# Mutating a minibinder against a cupin type-2 domain-containing protein

The target was a cupin type-2 domain-containing protein.

Target sequence: MKGTPVSMAYIAQPEQQQQLEWLDGGTLAMLLDGRATDGQLMVGRFDVGKGEAPPYHKHLHEDEIFLLIKGTALVWCDDQEYELAEGGVVFLPKQIPHGYRITSERADLLMINTPAGIEGMFRETGRDKATPRPPGFQVTPNPDIADTYGNIVLGPPR

Starting minibinder: MKKKKKKLSKKEKERLKKEKAFIKYAAYLYMEFERMVRRNPELSEEDVEYLKEELDELIEIGEKNGIPLSVEKVLEKMQEKLEKIKERIKEEKE

In silico complex, binder last:
Amino acid sequence: MKGTPVSMAYIAQPEQQQQLEWLDGGTLAMLLDGRATDGQLMVGRFDVGKGEAPPYHKHLHEDEIFLLIKGTALVWCDDQEYELAEGGVVFLPKQIPHGYRITSERADLLMINTPAGIEGMFRETGRDKATPRPPGFQVTPNPDIADTYGNIVLGPPR
Amino acid sequence: MKKKKKKLSKKEKERLKKEKAFIKYAAYLYMEFERMVRRNPELSEEDVEYLKEELDELIEIGEKNGIPLSVEKVLEKMQEKLEKIKERIKEEKE
Repeated sequence: MKGTPVSMAYIAQPEQQQQLEWLDGGTLAMLLDGRATDGQLMVGRFDVGKGEAPPYHKHLHEDEIFLLIKGTALVWCDDQEYELAEGGVVFLPKQIPHGYRITSERADLLMINTPAGIEGMFRETGRDKATPRPPGFQVTPNPDIADTYGNIVLGPPR
Repeated sequence: MKKKKKKLSKKEKERLKKEKAFIKYAAYLYMEFERMVRRNPELSEEDVEYLKEELDELIEIGEKNGIPLSVEKVLEKMQEKLEKIKERIKEEKE
């Protein structure tokens, strides 16, 4: 029993891409989600500055790739620390603890998760920028919501 | 408008004896502390002392209940940051 393969192109120009406020001062543009790819992958583009990093965590279901289009970062995987330079790529296997922290003033990175699914967490905990920001709003990570998407928080940001 | 200091209740401390709850709370607290430090260049000595007390309590709970060393090490990094900020505040006051 094979699922139906994806058989049509999906095109989203920048103005059609959902934009989410995620982390303090970050913007995650949803380039491709599971609906577009029949669950095969999610692709996001993250514009973020130095400062806030996500909790140390693992994904039960998704492998993750970061490609650093602009900027620099530290990446941790299985408690090993790596420098990720501009143009660099990292593969973060599912079920292995990882984290990252932007080290440049700004960064622009491509985030790829396969299979799709984790975009639900970003949508549930982030804020869609198409609506006005409520006064005093802050994106606050929610480990209980993260759990429901298989994003297991293992500790504070590194 | 200053936030009122809140200490963990006895019920909250009891809940934090469980590793999963502790880790989730520690991650949240650490991010809130980093935000406060990052966003407020005019932190007072009172603010810093409040943050240190909250962090010290959390670390004590973790130590008594065998919470993973890696989590404790990250919390200790925040203690170091707060101590440096406290020293900077003292130097500015003369």

All structures and binding effects described here came from computational prediction, and none was measured in a laboratory.

## Helix 1 and the target's prolines

The first variant, p.Tyr30Met/p.Met31Leu, was disfavored by the calculation. Binder Met30 still rested on target Pro156, as the tyrosine had. Leu31 kept the methionine's contacts with target Pro55, Pro141 and Pro157 but traded Glu52 for Leu23, and binder Arg35 lost its salt bridge to Glu52. That loss may have mattered, though neither mutation could be blamed alone.

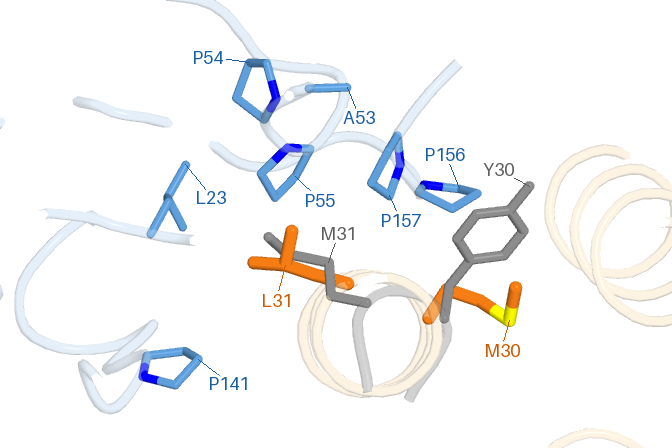
The p.Tyr30Met/p.Met31Leu site with target Pro55, Pro141, Pro156 and Pro157; old side chains are gray, new ones orange and target residues blue. The close-ups each come from a single predicted structure, whose polar contacts are dashed; the text goes by what most predictions agree on, which may be fewer bonds.

The pair p.Ile23Met/p.Ala26Asn came out about neutral and was not kept. Binder Met23 lay against target Leu154 just as isoleucine had, suggesting that either hydrophobic side chain could serve. Position 26 had no lasting target contact before or after.

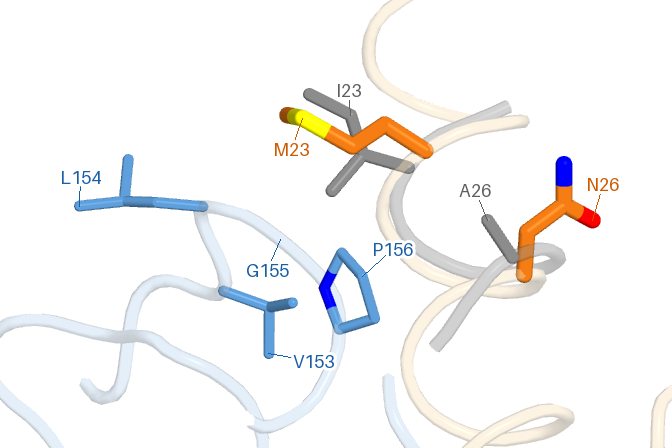
The p.Ile23Met/p.Ala26Asn site beside target Val153 through Pro156.

## The two ends of the helix 1 contact surface

The calculation strongly disfavored p.Ala26Ile/p.Arg39Phe, and gave no reliable bound structure. Binder Arg39 had formed a salt bridge with target Asp24 and a hydrogen bond with Gln138. A phenyl ring can make neither, so it was a likelier culprit than the mutation at position 26, where alanine had made no stable contact.

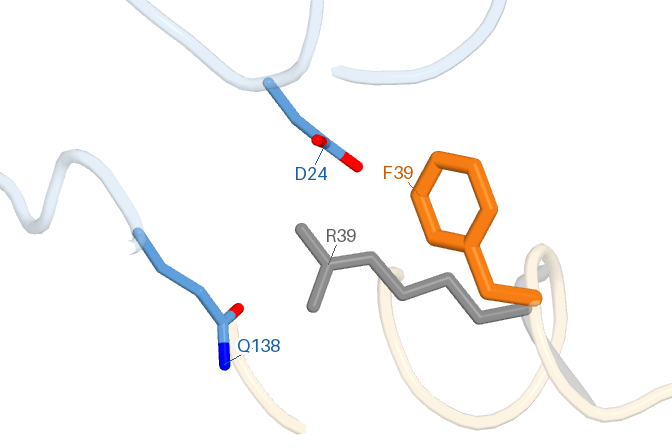
The p.Arg39Phe mutation near target Asp24 and Gln138, with the variant overlaid on the earlier pose.

Next, p.Tyr28Ser/p.Tyr30Ala was disfavored. Binder Tyr30 had packed against target Pro156, which alanine only grazed, while position 28 made just glancing contacts with either side chain. The salt bridge from binder Arg35 to target Glu52 also disappeared. Aromatic rings stack well on proline, so removing them plausibly loosened the fit.

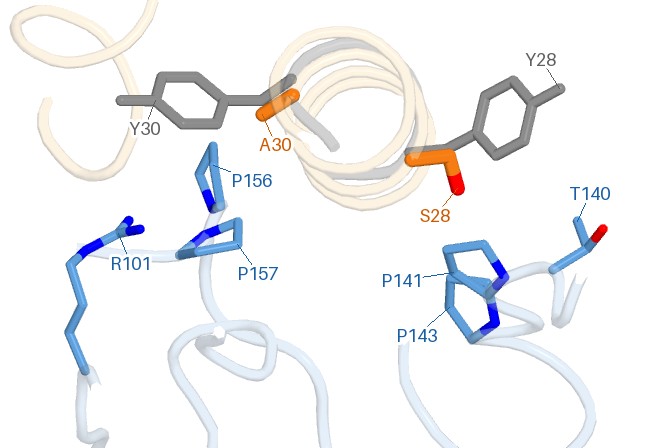
The p.Tyr28Ser/p.Tyr30Ala site with target Pro141, Pro143, Pro156 and Pro157.

With p.Ile23Met/p.Arg38Lys, the result was strongly unfavorable, and the binder could not be placed with confidence. Met23 had been tolerated earlier, which pointed toward Lys38. Binder Arg38 had bridged target Asp24 and Glu52 while lying against Gly51. Lysine keeps the charge but lacks the broad guanidinium group that can engage several partners at once.

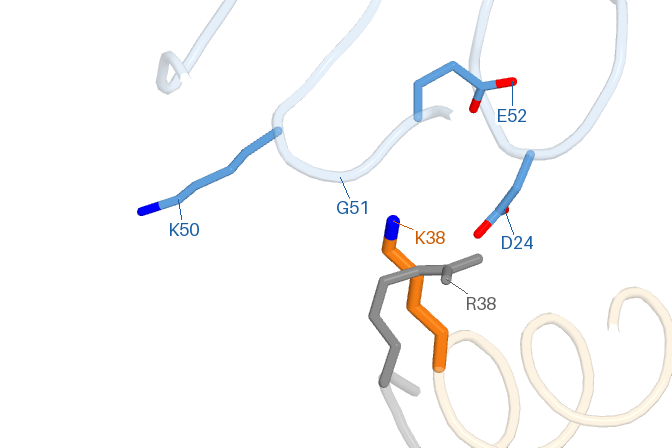
The p.Arg38Lys mutation among target Asp24, Lys50, Gly51 and Glu52.

The single mutation p.Lys20Tyr was disfavored. Binder Lys20 had made no persistent contact, whereas tyrosine hydrogen-bonded to target Asp147 and packed against it and Ile152. Farther along, binder Met31 and Arg38 stopped packing on target Glu52, and Arg38 approached the like-charged target Arg101. These shifts did not clearly explain the result.

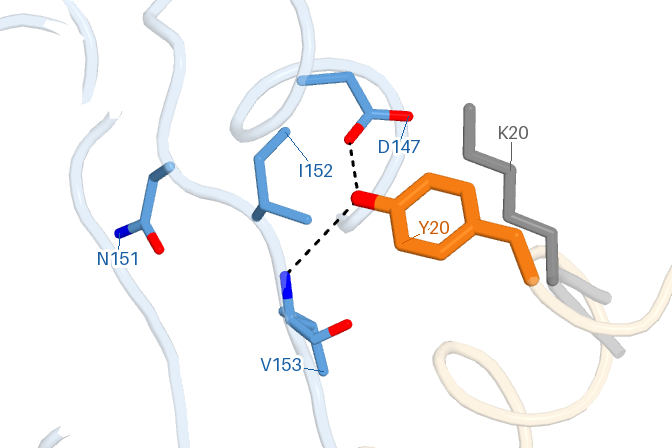
The p.Lys20Tyr mutation near target Asp147 and Ile152.

## The central face of helix 1 and its flanks

The combination p.Ala27Glu/p.Arg38Tyr was heavily disfavored, leaving no dependable model of the complex. Binder Ala27 had sat against target Pro156, an awkward place for a larger, charged group, and tyrosine could not reproduce Arg38's salt bridges to target Asp24 and Glu52. Either mutation might have been enough.

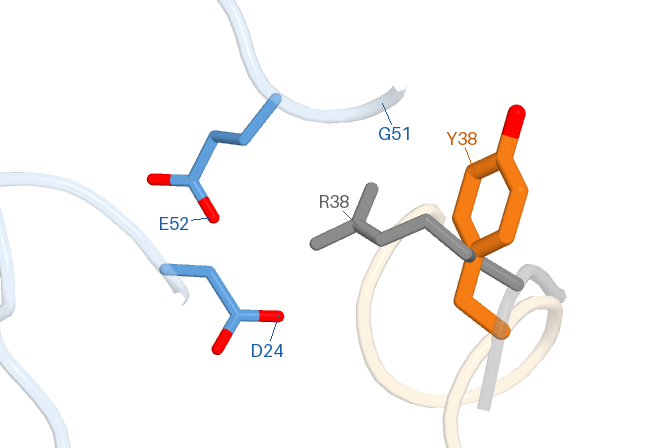
The p.Arg38Tyr mutation near target Asp24, Gly51 and Glu52, with the variant overlaid on the earlier pose.

On its own, p.Met31Arg was strongly disfavored and also yielded no trustworthy pose. Binder Met31 had nestled among target Pro55, Pro141, Pro157 and Glu52. Despite the nearby acid, this largely nonpolar site probably could not accommodate arginine's length and charge.

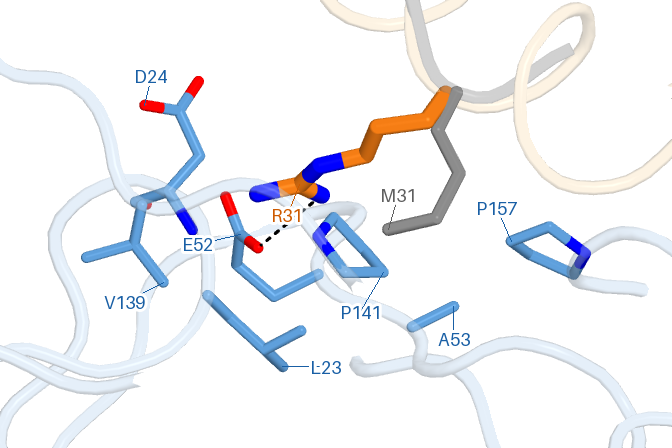
The p.Met31Arg mutation with target Glu52, Pro141 and Pro157.

The calculation favored p.Tyr25Met, which became the working design. Neither side chain at binder position 25 held a steady contact with the target. Elsewhere, binder Arg38 gained a hydrogen bond to the backbone of target Gly51, and binder Lys24 lost its salt bridge to target Asp144. The same hydrogen bond had appeared in disfavored variants, so the contacts left this gain unexplained.

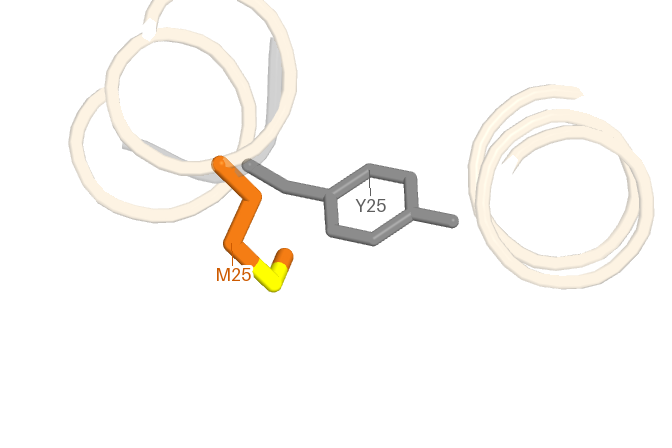
The p.Tyr25Met mutation, with no target residue near enough to draw.

Made in this new background, p.Tyr28Ser was disfavored. In the working design, binder Tyr28 spanned target Pro55, Pro141, Pro143 and Val153; serine only brushed Pro143. Neighboring Ala27 also came away from target Gly155 and Pro156. This variant isolated the tyrosine's contribution, which most likely came from covering a nonpolar patch beyond serine's reach.

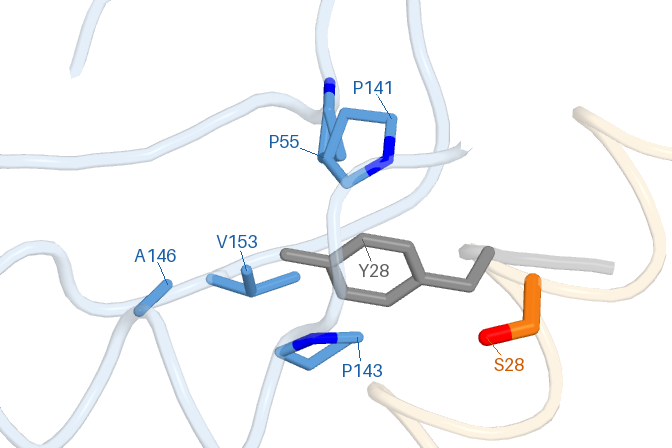
The p.Tyr28Ser mutation facing target Pro55, Pro141, Pro143 and Val153.

The variant p.Ala27Tyr/p.Met31Thr was disfavored as well, and the binder shifted on the target. Tyr27 left the alanine's site on target Gly155 and Pro156, reaching Pro55, Pro141, Pro143 and their neighbors and hydrogen-bonding to the Pro141 backbone. Thr31 touched only target Thr140, where methionine had met a cluster of prolines. Binder Tyr28 lost target Pro55 and Pro141, so the new ring seemed to displace an existing one.

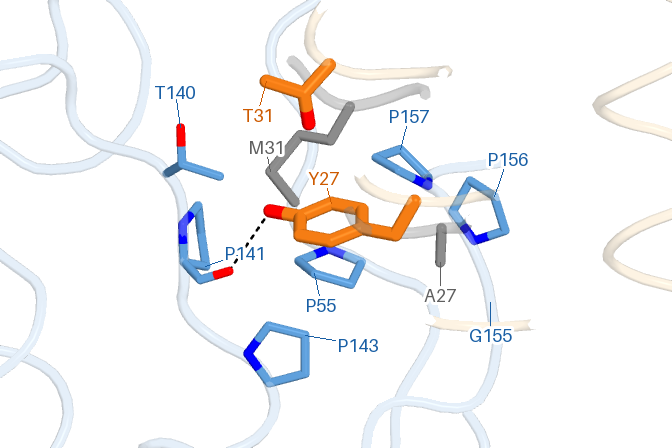
The p.Ala27Tyr/p.Met31Thr site with target Pro55, Thr140, Pro141, Pro143 and Pro156.

## Helix 1 and the loops around target Asp24 and Glu52

The calculation came down strongly against p.Arg35Lys/p.Arg38Leu. Binder Lys35 packed on target Leu23 and Asp24 but lacked the arginine's hydrogen bond to the Val139 backbone. Leu38 still touched target Gly51, without the backbone hydrogen bond or the Asp24 salt bridge. Removing the positive charge near target Arg101 apparently did not make up for the lost polar contacts.

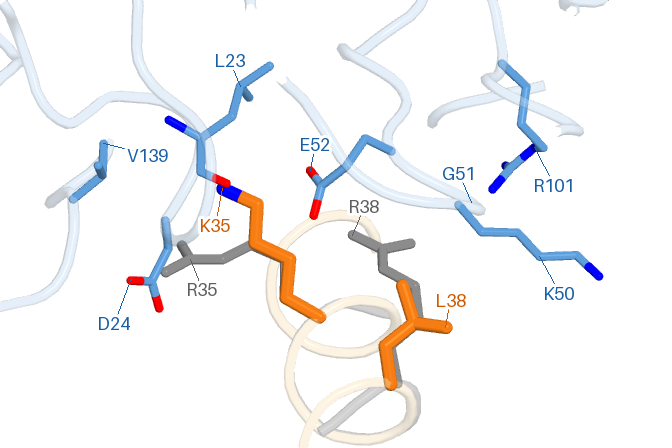
The p.Arg35Lys/p.Arg38Leu site with target Asp24, Gly51, Arg101 and Val139.

The variant p.Met31Gln/p.Glu83Lys was favored, and both mutations joined Met25 in the working design. Binder Gln31 kept packing on target Pro55 and Pro157, gave up Pro54 and Pro141, and hydrogen-bonded to the Ala53 backbone. Binder Glu32 now met Pro141. Glutamine is uncharged and about as long as methionine, so it could plausibly fill the site while satisfying a backbone group. Position 83, on helix 3, stayed clear of the target, but its contribution was not tested separately.

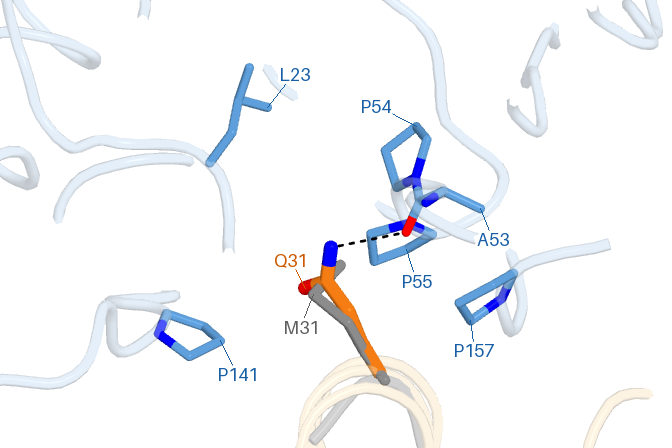
The p.Met31Gln mutation with target Ala53, Pro55 and Pro157.

Though chemically conservative, p.Arg39Lys was strongly disfavored. Binder Lys39 retained the salt bridge to target Asp24 but lost both the hydrogen bond and the packing with Gln138. Binder Gln31 and Glu32 also lost target Pro55 and Pro141, respectively. Arginine's ability to hold two target loops together seemed to matter beyond its charge.

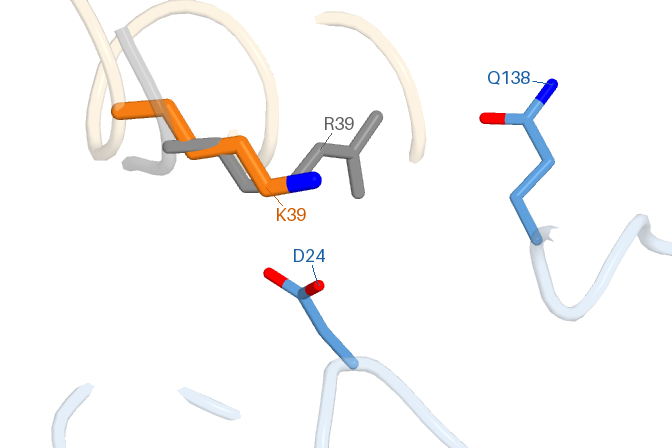
The p.Arg39Lys mutation beside target Asp24 and Gln138.

## The target's C-terminal stretch

Applied to the updated working design, p.Lys20Tyr was again disfavored. Where binder Lys20 had no regular partner, tyrosine packed on target Asp147 and Ile152 and hydrogen-bonded to Asp147 and the Val153 backbone. No loss of contacts accounted for the outcome, a reminder that extra contacts need not improve predicted binding.

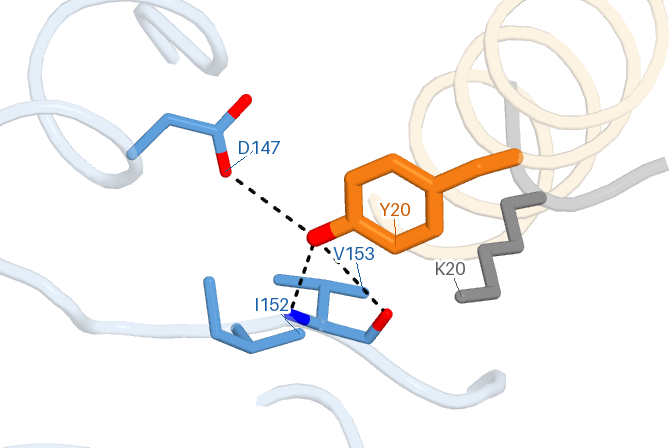
The p.Lys20Tyr mutation with target Asp147, Ile152 and Val153.

The mutation p.Ala27Gln was sharply disfavored, with no convincing bound pose. Binder Ala27 had fitted against target Gly155 and Pro156. Together with the glutamate and tyrosine variants, this suggested that the helix approached too closely here to admit a large side chain.

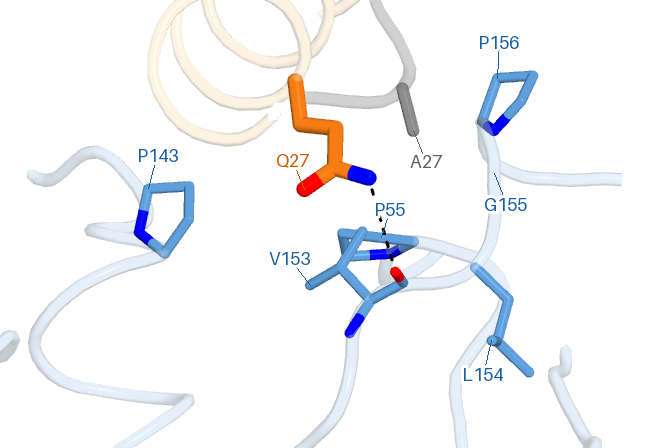
The p.Ala27Gln mutation near target Gly155 and Pro156.

The calculation strongly disfavored p.Arg35Gly/p.Ser70Tyr, and the binder moved to a different pose. Gly35 gave up the arginine's salt bridge to target Glu52 and its packing on Asp24; glycine also tends to destabilize helices. In a binder loop, Ser70 had only skimmed the target, whereas Tyr70 packed on target Tyr56, Gly155, Pro156 and Arg158 and made backbone hydrogen bonds. However, binder Ala27 lost target Gly155, and Tyr28 lost Pro55 and Pro141. The two mutations' effects could not be separated.

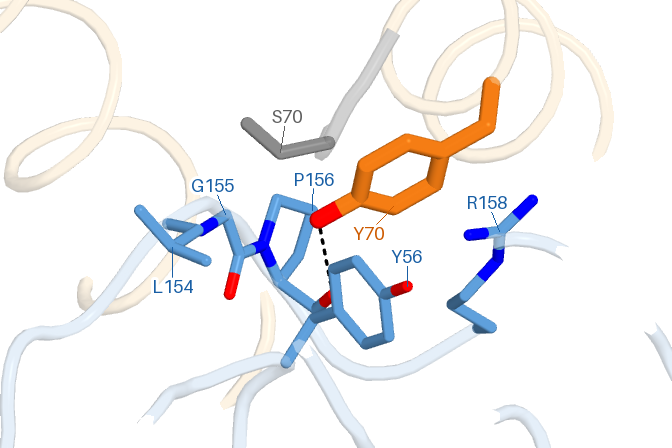
The p.Ser70Tyr mutation with target Tyr56, Gly155, Pro156 and Arg158, with the old binder overlaid on the new pose.

## The interface as a whole

The best design carried p.Tyr25Met/p.Met31Gln/p.Glu83Lys. The calculation strongly favored it over the starting minibinder and modelled its interface with confidence.

Final sequence: MKKKKKKLSKKEKERLKKEKAFIKMAAYLYQEFERMVRRNPELSEEDVEYLKEELDELIEIGEKNGIPLSVEKVLEKMQEKLKKIKERIKEEKE

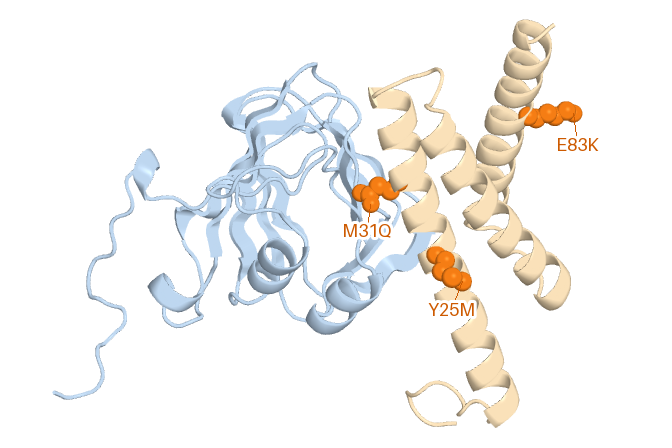
The final complex, with the target pale blue, the binder pale orange and the mutated side chains as orange spheres.

For this target, the predictions favored a helix that fitted closely over the prolines. That meant a small residue at binder position 27 against target Gly155 and Pro156, tyrosine at 28 over Pro55, Pro141, Pro143 and Val153, and an uncharged, unbranched residue at 31, with glutamine able to bond to the Ala53 backbone. Binder Ile23, Tyr30 and Val74 added nonpolar packing along target Leu154 to Pro157. Methionine was preferred to tyrosine at binder position 25, for reasons that remained unclear.

The predictions also favored keeping arginines at binder positions 35, 38 and 39, facing target Asp24, Gly51, Glu52 and Gln138, with the cleanest evidence at 39. Salt bridges from binder Lys24 to target Asp147 and from binder Glu34 to target Arg101 were present throughout the working designs' lineage or at its endpoints, but neither residue was mutated. The changes to avoid, by these calculations, were replacing those arginines, even with lysine, enlarging position 27, trimming Tyr28 to serine, putting arginine at 31 and adding tyrosine at 20.